# Side chains at the interface of a nanobody and a UspA domain

The starting design is a 116-residue nanobody modelled against a UspA domain-containing protein from Halobacteria.

Target sequence: MAKEMLVPFDGSERSRRALEYTLTEYPEAAITAIHVLNPAEWGYNSTGSGLGKRWYEEAREESEEVRAEATALAEEHGATVSTTTADGTPGETIAEYVAEHDVDHVAIGSHGRSGPKRLLLGSVAETVARSVSIPVTIIG

Starting design: EVQLVESGGGLVQPGRSLTLSCAASGFTISDTNMGWYRQAPGKQRELVAAIFYGVTDFADSVKGRFTISRDNAKNSIYLQMNSLRPEDTALYYCAARLRGDSNLRWGQGTQVTVSS

Predicted complex (target, then binder):
């Protein structure tokens, strides 16, 4: 039975390493790269109103490029990955995806693009590690 | 290291003007979504002005009174606030949405108080 693996991916060095690790160590796995957007933080609400709508629309377009980076990285390793974009608070959104899609293993970078470099573990990786009951590999 | 540093806040009388500045470092603002947020006591933080390349937009409450501009050479954005009202009293934050990020990068905030 193929292992279902989830890799949070934002194009950062750490997220790229997490994807490479997964491709290398689990070549037979069904891998999904997930890019999470947090439009509520930007002032965009569910009714489609608010100033942050333009930021969200641009972020959605950028997400297509981020997901293409994940695909290209997989192709460099002779592999394919599924990609998806989800909206919400990053750690909670990842944990919800894990539960809803019967994910077997998460590989996640220790920090994202915006995390403080001085910390050993970013807040998203910490939240995921504490929130899910499946193995979580943290790539430093 | 990404940093945003606001300045220019203060106490002003209604009807007066104030310019806020935000100096960015660790990234280039010319291709970054930048904006100004404000948070009044007891209220949620709200986006009041945004700029991306040459496109600007504003919250309805400040349209016609506030303008936002960018100086790429100084890697800075500015908020010109005219015809200030007591309801503009808030802590004003500079914010950036870096490419790919789920979260915004924030400055420390600068206080603007409008009172007689």
């Amino acid at each position: 039975m193929a292992k279902e693996m989830l890799v949070p991916f934002d194009g950062s060095e750490r997220s790229r390493r997490a994807l490479e690790y997964t491709l290398t160590e689990y070549p037979e796995a069904a891998i999904t790269a997930i890019h999470v957007l947090n439009p509520a933080e930007w002032g965009y609400n569910s009714t489609g109103s608010g100033l942050g709508k333009r930021w969200y629309e641009e972020a959605r377009e950028e997400s297509e490029e981020v997901r293409a980076e994940a695909t290209a990285l997989a192709e460099e390793h002779g592999a394919t990955v599924s990609t998806t974009t989800a909206d919400g608070t990053p750690g909670e959104t990842i944990a919800e995806y894990v539960a809803e899609h019967d994910v077997d293993h998460v590989a996640i970078g220790s920090h994202g693009r915006s995390g403080p470099k001085r910390l050993l573990l970013g807040s998203v990786a910490e939240t995921v590690a504490r929130s899910v009951s499946i193995p979580v590999t943290i790539i430093g | 290291e990404v940093q945003l540093v606001e300045s220019g806040g203060g106490l002003v009388q209604p009807g007066r003007s104030l310019t806020l500045s935000c100096a960015a470092s660790g990234f280039t603002i010319s291709d970054t979504n930048m904006g100004w947020y404000r948070q009044a006591p007891g209220k949620q933080r709200e986006l009041v002005a945004a700029i991306f390349y040459g496109v600007t937009d504003f919250a309805d409450s400040v349209k016609g009174r506030f303008t936002i501009s960018r100086d790429n050479a100084k890697n800075s954005i500015y908020l010109q606030m005219n015809s200030l009202r007591p309801e503009d009293t808030a802590l004003y934050y500079c914010a950036a949405r870096l490419r790919g990020d789920s979260n915004l990068r924030w400055g420390q905030g600068t206080q603007v108080t409008v009172s007689s």

Numbering is sequential along each chain and follows no antibody scheme. All structures and outcomes are computed by a predictive model, not measured.

The binder surrounds the target's W42 and W55 with residues including N33, Y37, L47, A50 and L104. In CDR3, its R97 and R99 form salt bridges along an acidic target helix carrying E62, E65 and E69, while its G100 and S102 hydrogen-bond to a target strand at H35 and V36. Each mutant is built on the running best, initially this design, and compared with it.

## 1. F52L and Y53R

Q: For the F52L/Y53R mutant, in which direction does predicted binding move?

A: Upward: it improves. In CDR2, leucine lies against target E58 as phenylalanine does. Y53 has no steady partner, whereas R53 forms a salt bridge with E58. Charge pairing plausibly helps, although the substitutions are not tested separately. This mutant becomes the running best.

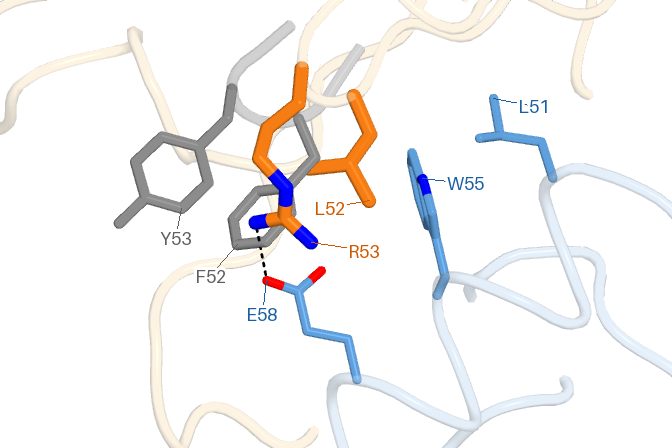
F52L and Y53R are shown with old side chains in gray, new ones in orange, and target L51, W55 and E58 in blue. Here and below, any dashes link polar atoms that lie close in one sampled model; some don't hold up in repeat predictions, and the text doesn't count them.

## 2. R99G, N103D and R105F

Q: What do R99G, N103D and R105F do to binding?

A: They greatly weaken predicted binding. In the running best, R99 pairs with target E65 and E69, N103 hydrogen-bonds to target N38, and R105 bonds to the backbone of target R113. The mutant cannot be placed reliably. Making CDR3 more negative beside an acidic surface may be costly, but no single substitution can be blamed.

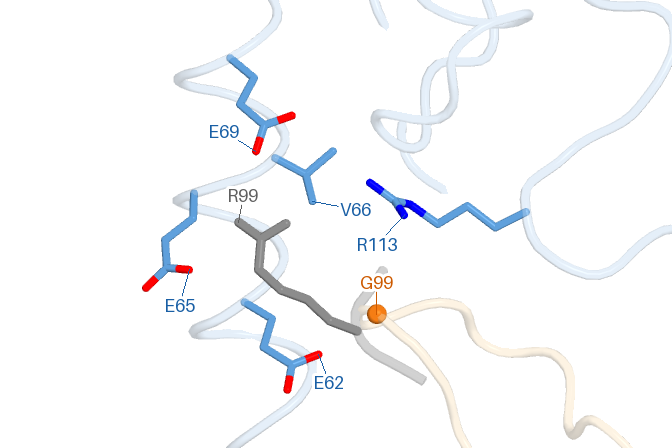
R99G is laid onto the earlier pose beside target E62, E65 and E69.

## 3. L104D

Q: Does the L104D mutant retain less affinity than the running best?

A: Yes, it is predicted to retain far less. L104, in CDR3, rests against target E41 and W42 and bonds to E41 through its backbone. With aspartate, no dependable pose emerges. The likely reason is that a carboxylate removes hydrophobic cover from the tryptophan and brings negative charge close to E41.

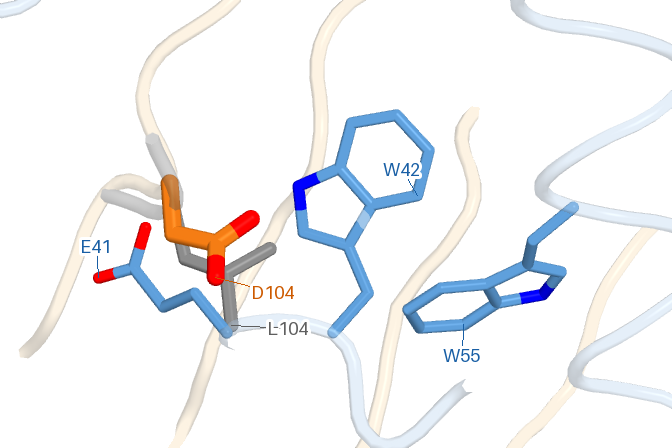
L104D is overlaid on the earlier pose with target E41, W42 and W55.

## 4. N103S

Q: Does N103S impair binding?

A: Yes, predicted binding is impaired. N103 hydrogen-bonds to target N38 and leans on E41, while serine only grazes target E41 and S114. The binder's neighbouring S102 also loses its bonds to target V36 and W42, suggesting that asparagine helps hold this stretch of CDR3 in place.

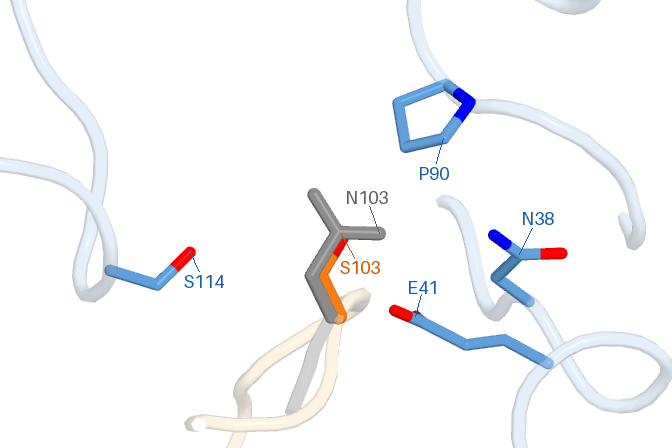
N103S is shown with target N38, E41, P90 and S114.

## 5. D31R, G35L and R105I

Q: Is the combination of D31R, G35L and R105I favourable or unfavourable for binding?

A: Strongly unfavourable, in the prediction. Beforehand, CDR1's D31 has no steady contact and G35 just brushes target W55, while R105 meets target R113 and S114. The mutant has no trustworthy pose. Leucine might crowd W55, but the three effects cannot be separated.

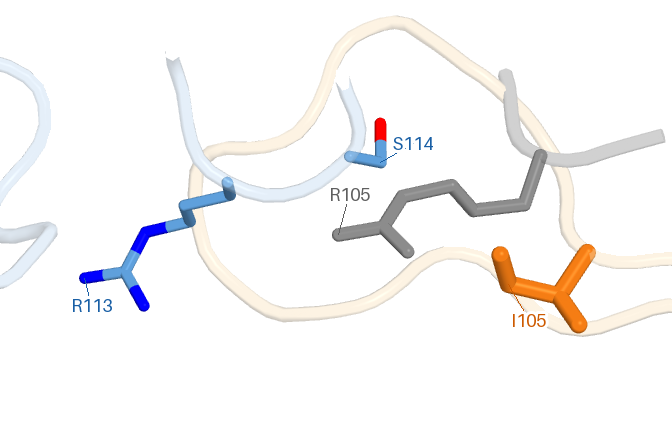
R105I is shown with target R113 and S114.

## 6. L104E and R105K

Q: For the L104E/R105K mutant, which way does binding shift, if at all?

A: Downward: modelled binding deteriorates sharply. The leucine against target W42 and the arginine against target S114 are both replaced, and the complex becomes uncertain. Lysine preserves positive charge, whereas glutamate repeats the chemistry of L104D, making position 104 the likelier, though unproven, cause.

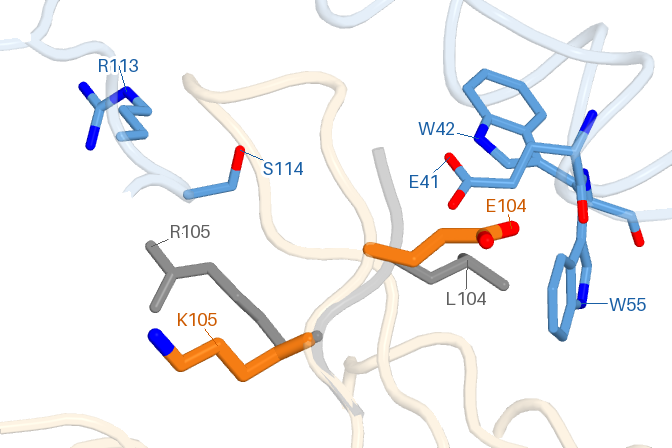
L104E and R105K are laid onto the earlier pose near target E41, W42, R113 and S114.

## 7. L52I

Q: What does L52I do to binding?

A: It greatly strengthens predicted binding. Leucine contacts only target E58, but isoleucine reaches R54, W55 and E58. The binder's D57 also gains a salt bridge with target R54, and its L47 and R53 gain packing, though L104 loses packing against target E41. Branching closer to the backbone seems to fit this helix better. This mutant becomes the running best.

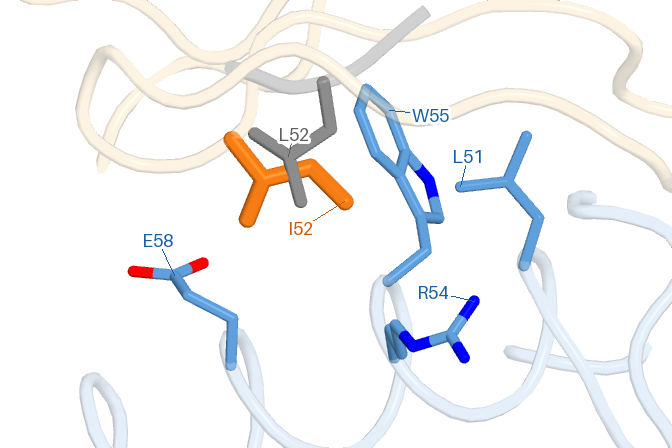
L52I is shown with target L51, R54, W55 and E58.

## 8. N33A

Q: Does the N33A mutant keep less affinity than the running best?

A: Yes, its computed affinity is lower. Either CDR1 side chain touches target W55, so that contact does not explain the drop. The cost may be indirect: the binder's R53 loses packing against target E58, and G100 loses a backbone bond to target E62.

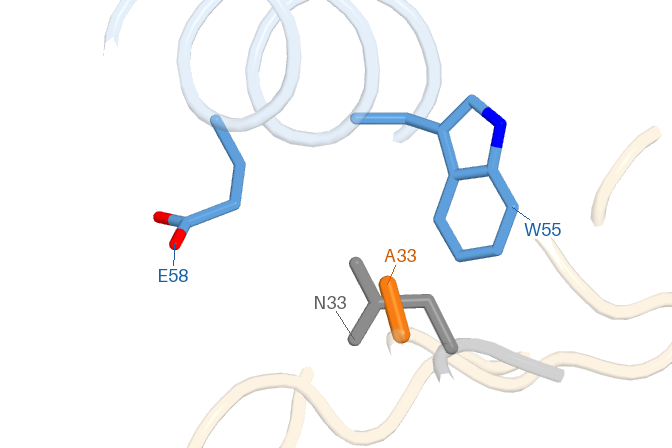
N33A is shown with target W55 and E58.

## 9. F58H and S102R

Q: Do F58H and S102R impair binding?

A: Yes, severely, according to the model. Binder position 58, in CDR2, only skims target L51 either way. S102 hydrogen-bonds with target V36, N38 and W42, and arginine trades that network for a salt bridge with target D10. This looks a poor exchange, though F58H may contribute.

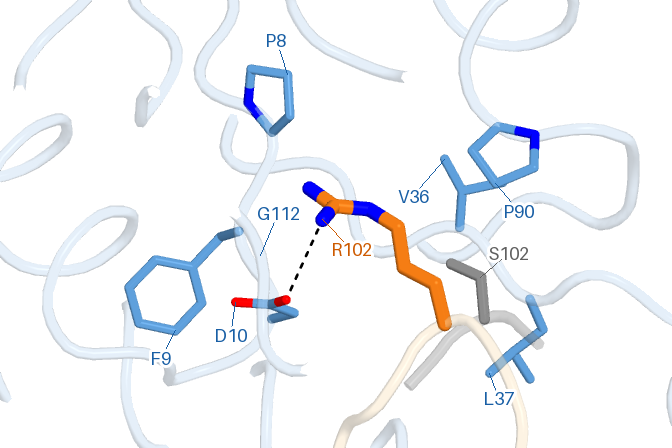
S102R is shown with target residues including D10, V36, L37 and P90.

## 10. N33R, R53Y and R99E

Q: For the N33R/R53Y/R99E mutant, what is the direction of any change in binding?

A: Downward: predicted binding falls steeply. The running best pairs R53 with target E58 and E65, and R99 with target E65 and E69. The mutant removes one charge, reverses the other, and adds bulk beside target W55. Any of these could explain why no reliable pose is found.

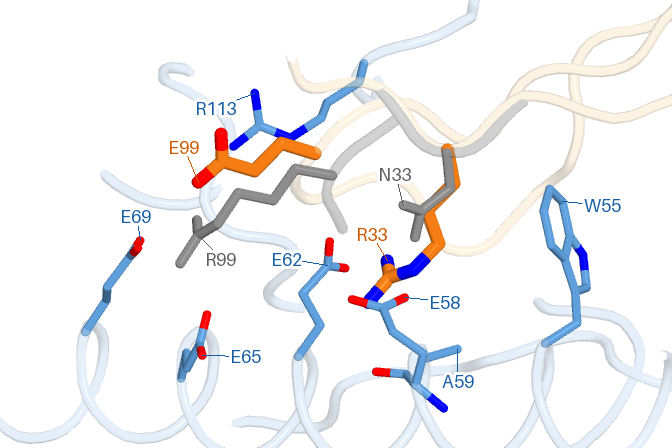
R99E and N33R are overlaid on the earlier pose near target W55, E58, E65 and E69.

## 11. N103D and L104Y

Q: Are N103D and L104Y together favourable or unfavourable?

A: Very unfavourable for predicted binding. D103 still bonds to target N38, and Y104 still covers target W42 and W55, adding a hydrogen bond to W55. However, binder positions 104 and 106 lose their bonds to target E41. Extra charge or bulk near E41 may be responsible, but the contacts only partly explain so large a drop.

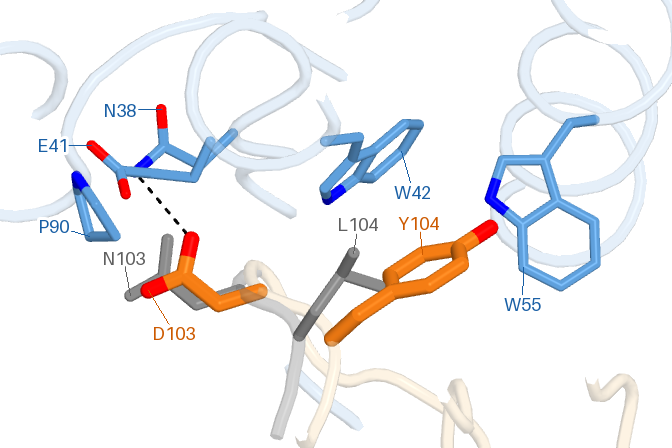
L104Y and N103D are shown with target N38, E41, W42 and W55.

## 12. S102V

Q: What does S102V do to binding?

A: It markedly weakens predicted binding. Valine touches target P90 and keeps the backbone bond to W42, but loses the bonds to V36 and N38. The binder's N103 also loses its bond to target N38. Together with S102R, this suggests that the site needs a small side chain with a hydroxyl.

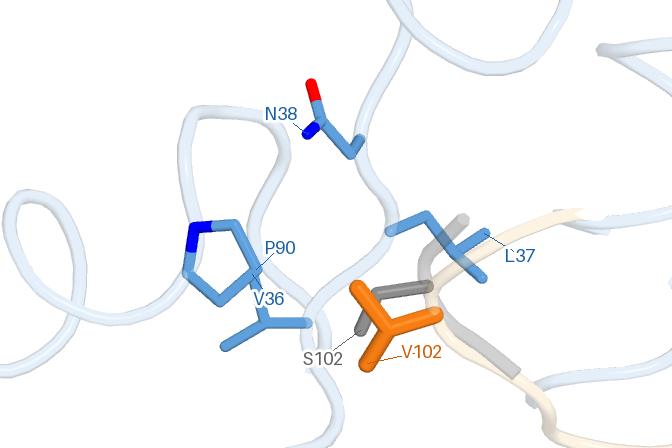
S102V is shown with target V36, L37, N38 and P90.

## 13. V55G

Q: Does the V55G mutant retain less affinity than the running best?

A: Yes, it is expected to retain less. The binder's V55, in CDR2, has no steady contact, and glycine scarcely reaches target R54. Elsewhere, contacts with target E58 and E62 are lost, although L104 regains packing on target E41. Glycine's flexibility may let the loops shift, but direct contacts offer no explanation.

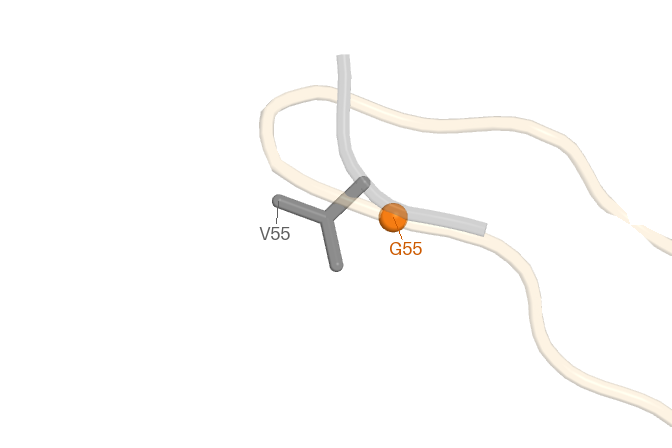
V55G is shown with no target residue close enough to draw.

## 14. D101E and S102K

Q: Do D101E and S102K impair binding?

A: Yes, predicted binding is badly impaired. D101 lies against target R113 and near the like-charged D10, and glutamate keeps that charge on a longer arm. Lysine removes the hydroxyl that bonds to target V36. The model finds no convincing pose, which fits the other S102 mutants without clearing D101E.

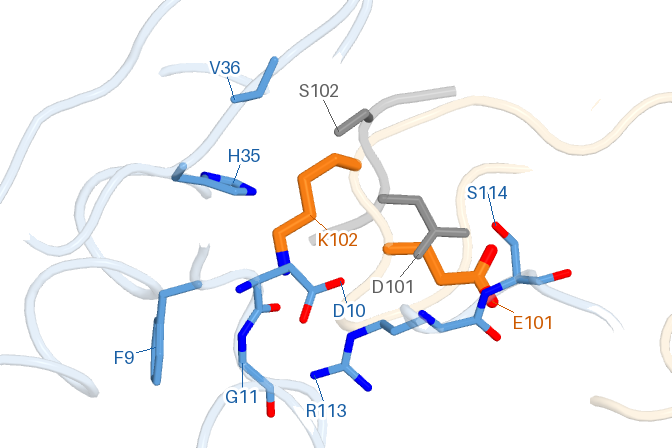
S102K and D101E are laid onto the earlier pose near target D10, V36 and R113.

## 15. R105T

Q: Is R105T favourable or unfavourable for binding?

A: Neither; it looks neutral in the prediction. R105 bonds to the backbone of target R113 and S114, whereas threonine makes only glancing contact with S114. Those bonds appear dispensable, perhaps because water can replace them. The running best keeps R105.

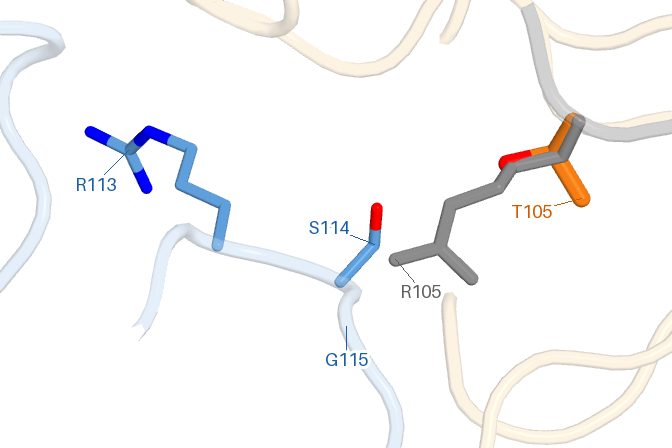
R105T is shown with target R113, S114 and G115.

## 16. N33A, G35A and V55G

Q: For the N33A/G35A/V55G mutant, in which direction does binding move?

A: Upward: predicted binding improves. A33 keeps contact with target W55, A35 packs against the ring that glycine only brushes, and G55 has no steady partner. The binder's framework residues Y37 and R45 gain contacts with target G43, Y44 and S46, while some with target L51 and E62 disappear.

N33A and V55G each fare worse alone, so the added methyl at 35 may fill a gap. G35A is never tested alone, however, and the gain belongs to the combination. All three are carried forward.

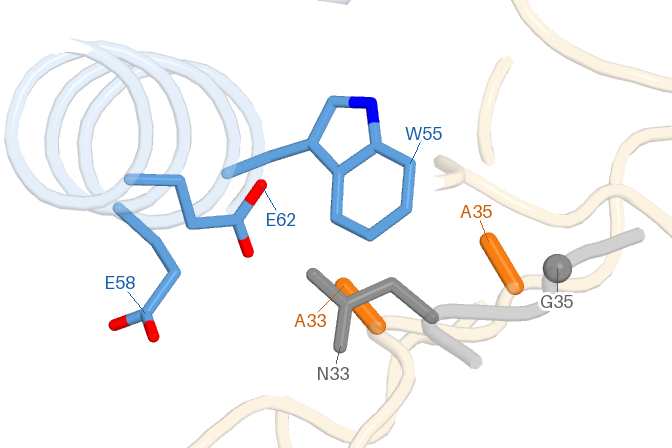
N33A and G35A are shown with target W55, E58 and E62.

## What this target wants from a binder

Mutant 16 is the overall best, with far better predicted binding than the start and a confidently modelled interface. It carries N33A, G35A, F52I, Y53R and V55G.

Final design: EVQLVESGGGLVQPGRSLTLSCAASGFTISDTAMAWYRQAPGKQRELVAAIIRGGTDFADSVKGRFTISRDNAKNSIYLQMNSLRPEDTALYYCAARLRGDSNLRWGQGTQVTVSS

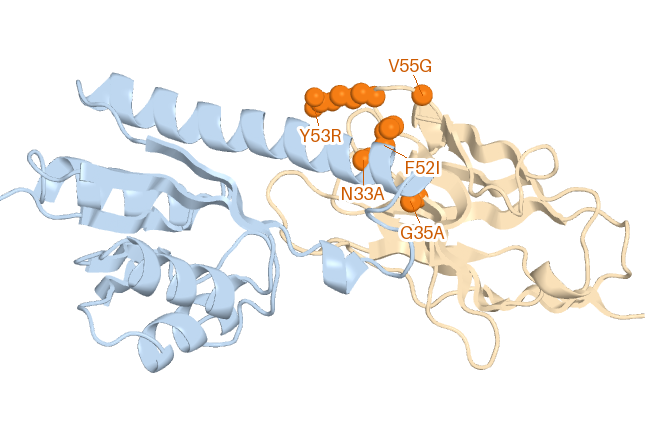
The final complex has the target in pale blue and the binder in pale orange, with side chains that differ from the start as orange spheres.

The predictions favour close hydrophobic packing around target W42 and W55, supplied by the binder's I52, L104 and framework Y37 and L47, with A35 accompanied by A33 and G55. Along the acidic helix, they favour arginines at binder positions 53, 97 and 99. Near target V36 and N38, they favour the compact hydrogen-bonding pair S102 and N103. Binder position 105 tolerates threonine.

They disfavour acids at binder position 104, replacing S102, shortening N103 to serine, and making N33A or V55G alone. Combinations that remove R99 or add a large side chain at 35 or 104 also fare poorly, though the individual causes remain uncertain.